# Editing a nanobody against a LysR substrate-binding domain

The target is a LysR substrate-binding domain-containing protein from Burkholderiales.

Target sequence: MKDIAKRGKDPLAGPLKLGVIYTIAPYLLPALVRQVITKSPQMPLVLQENFTVKLLEMLRTGEIDCAILAEPFPDTGLALAPLYDEPFFAAVPSSHALAQQASVTAEQLKSETMLLLGNGHCFRDHVLEVCPEFARFSSDAEGIRKSFEGSSLETIKHMVAAGMGITLVPRLSVPKEALEPKKRGAEESFVKYLPVLDTRSDGSSLPPPTRRVVLAWRRSFTRYEAIAALRNAIYSCELPGVGRLS

Starting nanobody, numbered sequentially: EVQLLESGGGEVQPGGSLRLSCAASGFTFSNYYMSWYRQAPGKQREWVSTIFHGDLTYYAESVKGRFTISRDNAKNTLYLQMSSLRAEDTAVYYCARDSSGRRFGDDDYDTVWGQGTLVTVKP

All structures and effects of edits are computed predictions, not measurements.

## Step 1: Y33N

Y33N in CDR1 is predicted to improve binding and becomes the baseline. The tyrosine rests against target D85, whereas asparagine hydrogen-bonds to the backbone of target G243. A short polar side chain may suit that backbone well enough to outweigh the loss of binder H53's hydrogen bond to target R244.

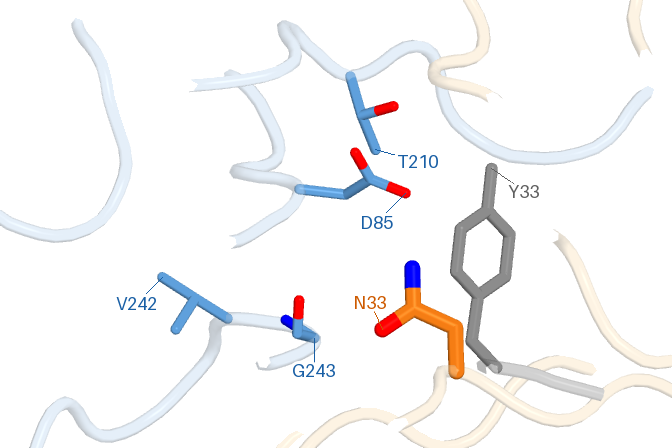
Y33N, with the old side chain gray, the new one orange, and target D85, T210, V242 and G243 blue. These views use one predicted model apiece and draw its polar contacts as dashes; the discussion ignores those that don't recur across predictions.

## Step 2: L56Y

In CDR2, L56Y is predicted to improve binding and is carried forward. Leucine contacts target F89 and G241; tyrosine lies against P240 and G241. Proline and glycine plausibly make a good surface for a flat ring, although contacts elsewhere also change.

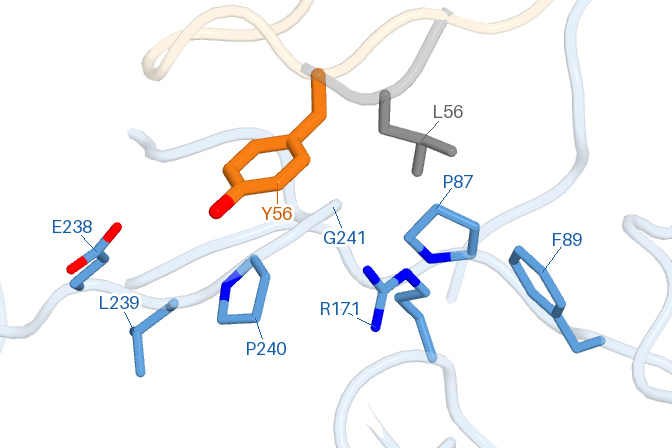
L56Y beside target F89, P240 and G241.

## Step 3: G54D

Predicted binding is essentially unchanged by G54D in CDR2, so the baseline stays. Glycine has no consistent partner, while aspartate hydrogen-bonds to the backbone of target G241. The cost of removing water from a carboxylate may cancel that gain.

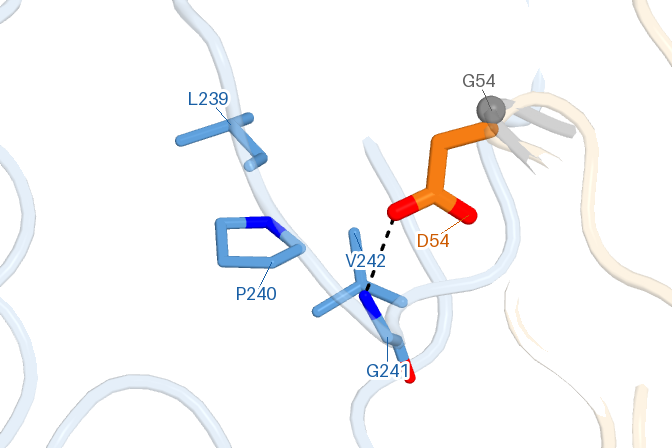
G54D near target L239 through V242.

## Step 4: H53T/Y56F/R102Y

Together, H53T/Y56F/R102Y is predicted to impair binding severely and is dropped. In the baseline, CDR2's H53 and Y56 engage target R244 and P240/G241 respectively, and CDR3's R102 meets target P207 and T210. The variant cannot be placed reliably, so its contacts offer no explanation.

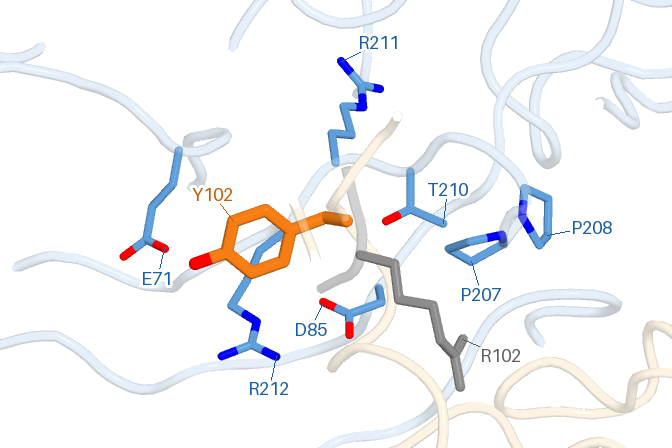
R102Y with target P207, P208 and T210.

## Step 5: F52Y/H53T/Y58L

The CDR2 combination F52Y/H53T/Y58L is predicted to impair binding and is not kept. Binder Y52 retains target P87 and G241 but loses V242. Threonine trades target R244 for hydrogen bonds to the backbone of L239, G241 and V242. Leucine keeps target P195 but loses F89 and P208. Reduced packing may outweigh the new bonds, though no edit is isolated.

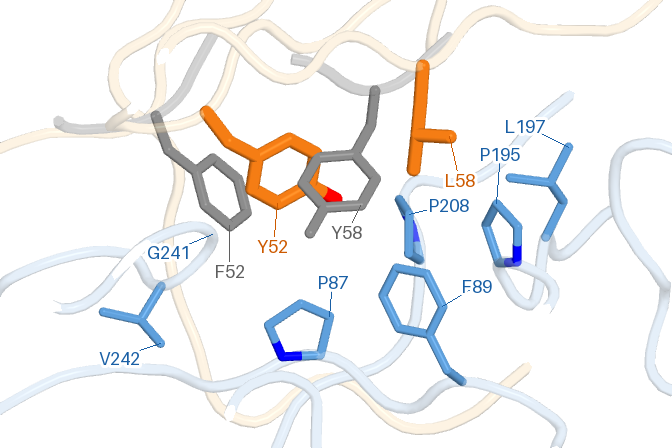
Y58L and F52Y among target P87, F89, P195, P208 and G241.

## Step 6: Y58F/G101A

Y58F/G101A is predicted to impair binding sharply, and the baseline stands. In CDR2, phenylalanine preserves the tyrosine's packing and adds target P87. In CDR3, alanine contacts target R212, while the glycine's backbone hydrogen bond to target D85 disappears. The loop may need glycine's flexibility, but the missing hydroxyl could also matter.

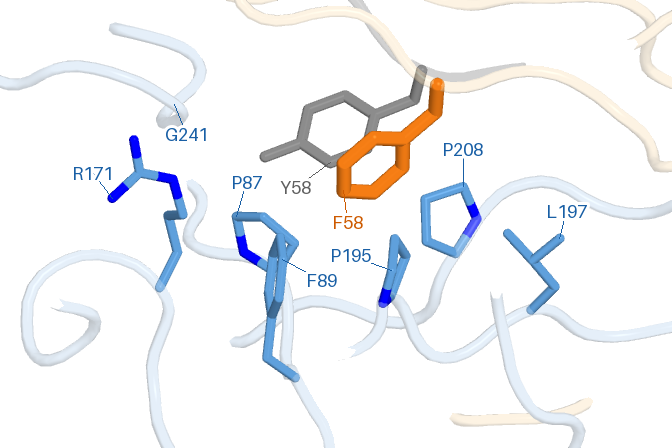
Y58F beside target P87, F89, P195 and P208.

## Step 7: N31Y/S99T/F104L

N31Y/S99T/F104L is predicted to improve binding, and all three edits enter the baseline. CDR1's Y31 only grazes the target, as asparagine does, and CDR3's T99 gains faint contact with target D85 and R212.

The larger change is at binder position 104 in CDR3. Phenylalanine contacts target V130, D198 and P209, whereas leucine settles among F88, H126, E129 and V130 and forms a backbone hydrogen bond with T210. The smaller, branched side chain may seat the loop better, though this step cannot separate the three edits.

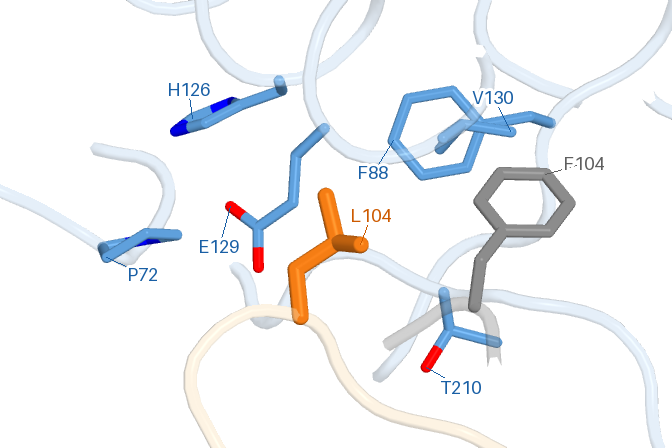
F104L near target F88, H126, E129 and V130, with the old binder overlaid on the new pose.

## Step 8: R102M

The CDR3 edit R102M is predicted to impair binding greatly and is discarded. In this baseline, arginine forms a salt bridge with target D198 and lies along L206, P207 and P209. Methionine keeps the backbone bonds to target P208 and T210, but of those side-chain partners retains only L206. It probably suffers from offering the aspartate no polar partner.

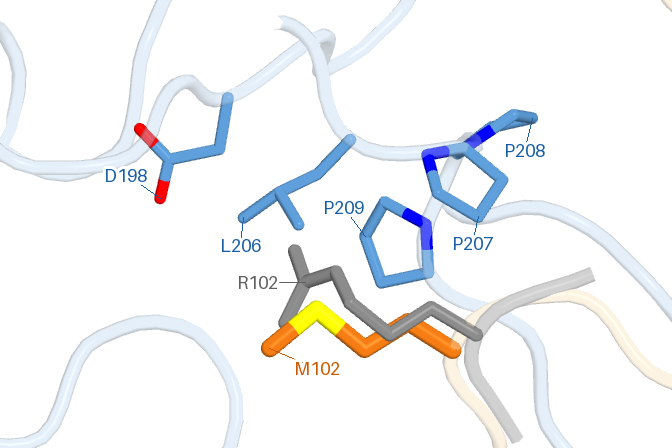
R102M beside target D198 and L206 through P209.

## Step 9: R102Y

R102Y alone is also predicted to impair binding strongly, so arginine stays. Tyrosine keeps target P209 and the backbone bond to T210 but does not engage D198. Nearby, binder L104 loses its contacts with target V130 and T210, suggesting that the ring disturbs more of CDR3.

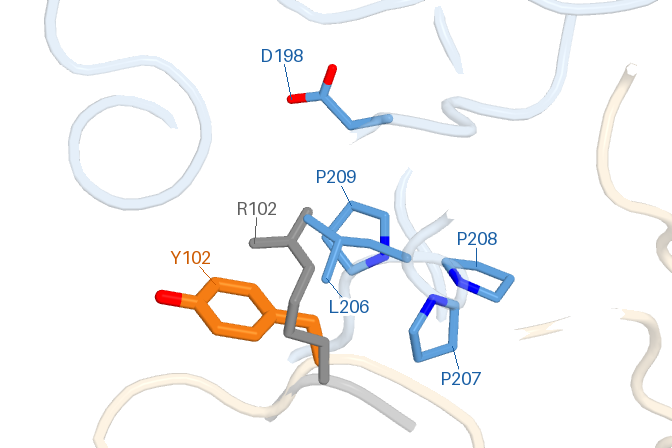
R102Y beside target D198 and L206 through P209.

## Step 10: Y58F/L104F

Pairing Y58F with L104F is predicted to impair binding severely; neither is kept. Binder position 58 retains its packing but, without the hydroxyl, loses a hydrogen bond to the backbone of target G241. The pose shifts, and binder F104 leaves target F88, H126 and E129 for a patch including A106, C131 and V196. Either loss could contribute, and the new contacts apparently do not compensate.

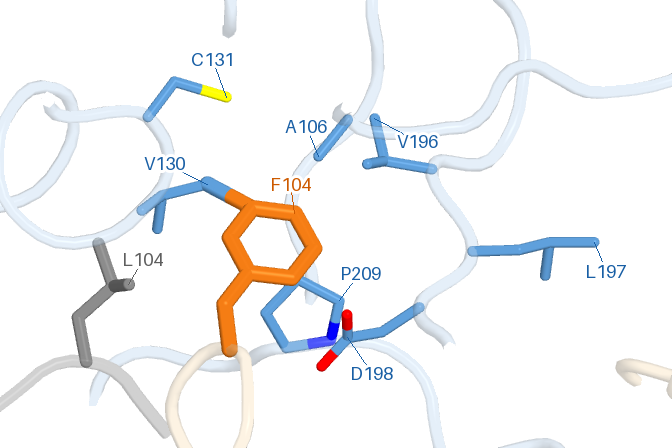
L104F near target A106, V130, C131 and V196, with the old binder overlaid on the new pose.

## Step 11: F52Y/S100G

F52Y/S100G is predicted to improve binding and gives the next baseline. CDR2's Y52 touches the same target residues as phenylalanine: P87 and G241 through G243. In CDR3, glycine gives up serine's contact with target D85 and only brushes P207 and P208. These contacts do not explain the gain, though glycine may ease the loop's turn. F52Y also appears in the unfavorable step 5, a reminder that a combination's outcome need not apply to each edit.

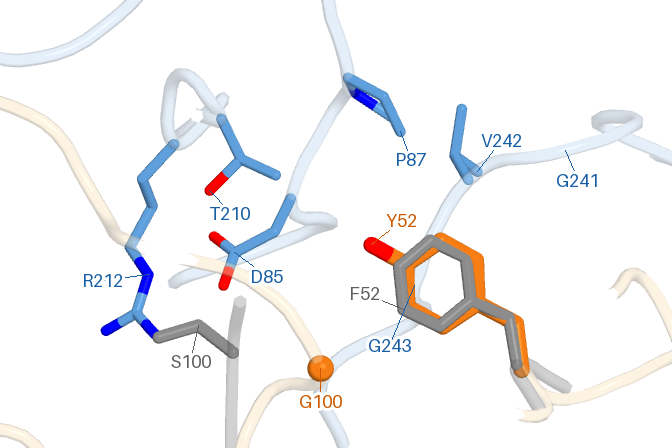
F52Y and S100G with target D85, P87 and G241 through G243.

## Step 12: Y52F/Y56L/L104F

Restoring three starting residues with Y52F/Y56L/L104F is predicted to impair binding greatly, so the baseline holds. Binder F52 keeps only target V242. Binder L56 loses the tyrosine's hydrogen bond to target E238 and its packing against P240, and binder F104 makes only glancing contacts. Both CDR2 and CDR3 appear to loosen, with no single edit clearly responsible.

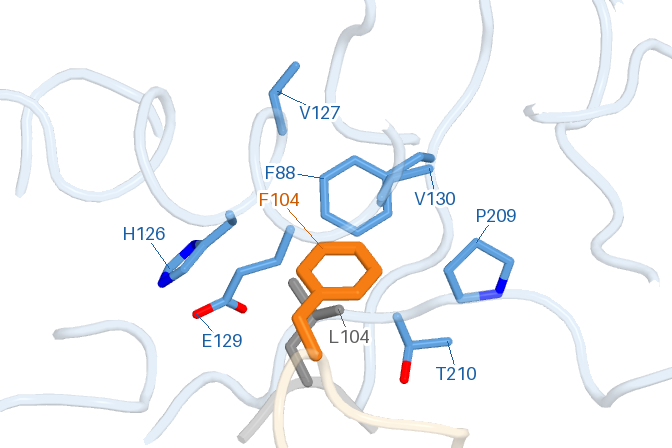
L104F among target F88, H126, E129, V130 and P209.

## Step 13: G100A

G100A in CDR3 is predicted to impair binding sharply and is set aside. Glycine skims target P207 and P208, and alanine skims D85 and T210, which hardly accounts for so large an effect. The loop may need a backbone shape that an added methyl group disfavors.

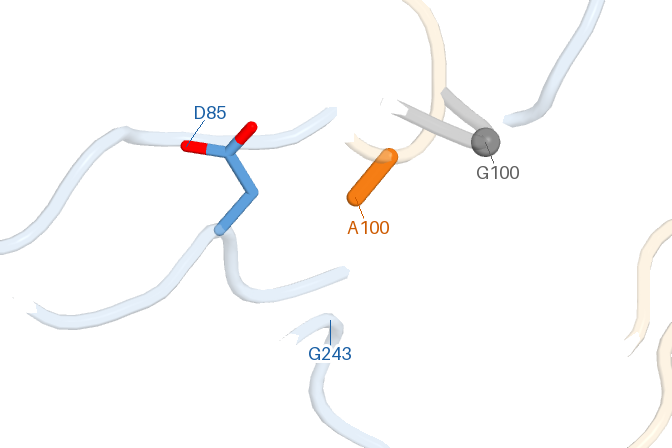
G100A with target D85 and G243.

## Step 14: T99K/R102N

The CDR3 pair T99K/R102N leaves predicted binding about level and is not adopted. Lysine, like threonine, makes only light contact with target R212. Asparagine replaces arginine's salt bridge to target D198 with a hydrogen bond, keeps P209 and T210, and bonds to the backbone of P207. Alongside the methionine and tyrosine results, this suggests that a well-placed polar partner for target D198 matters more than charge, although the lysine could be compensating.

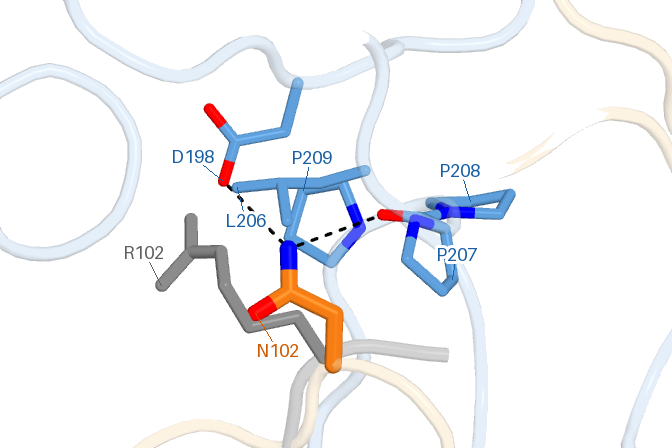
R102N beside target D198 and L206 through P209.

## Step 15: Y52I

In CDR2, Y52I is predicted to impair binding strongly, and tyrosine stays. Isoleucine holds target G241 and V242 but loses P87 and G243, while binder N33 loses its hydrogen bond to the backbone of target R244. A broad ring seems to span this surface better than a branched side chain.

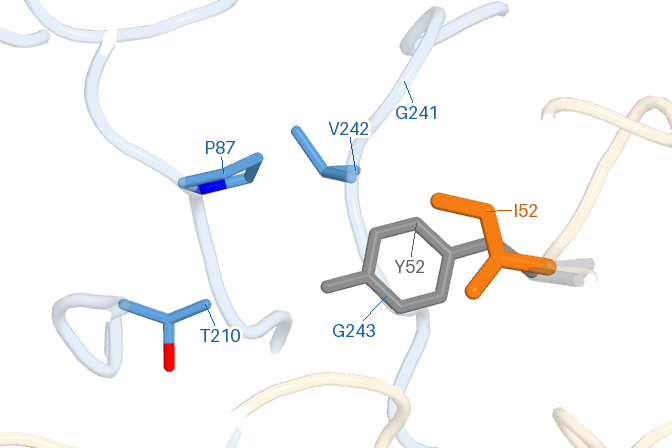
Y52I among target P87 and G241 through G243.

## The resulting design

The best design is the baseline from step 11, carrying N31Y/Y33N/F52Y/L56Y/S99T/S100G/F104L. It is predicted to bind far better than the start, with a confidently modelled interface.

Final sequence: EVQLLESGGGEVQPGGSLRLSCAASGFTFSYYNMSWYRQAPGKQREWVSTIYHGDYTYYAESVKGRFTISRDNAKNTLYLQMSSLRAEDTAVYYCARDTGGRRLGDDDYDTVWGQGTLVTVKP

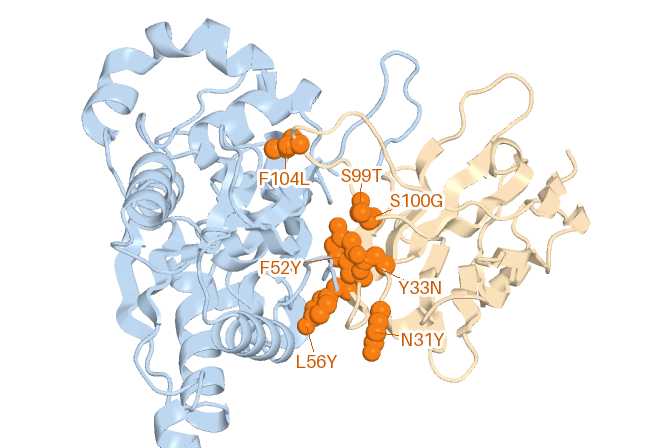
The final complex, with the target pale blue, the binder pale orange and side chains that differ from the start as orange spheres.

## What this target wants

Around target P87 and the E238–R244 loop, the predictions favor a small polar residue at binder position 33 and aromatic rings at 52, 56 and 58, where the last two tyrosines also supply hydrogen bonds.

In CDR3, they favor glycine at 100, a polar partner for target D198 at 102 (arginine, or possibly asparagine), and leucine at 104 against target F88, H126, E129 and V130. The binder's unedited framework, especially W47, supports the interface along target S205–P208.

The predictions argue against isoleucine at binder position 52, alanine at 100, and methionine or tyrosine at 102. H53T, Y58F, Y58L, G101A and L104F also merit caution, though they appear only in combinations.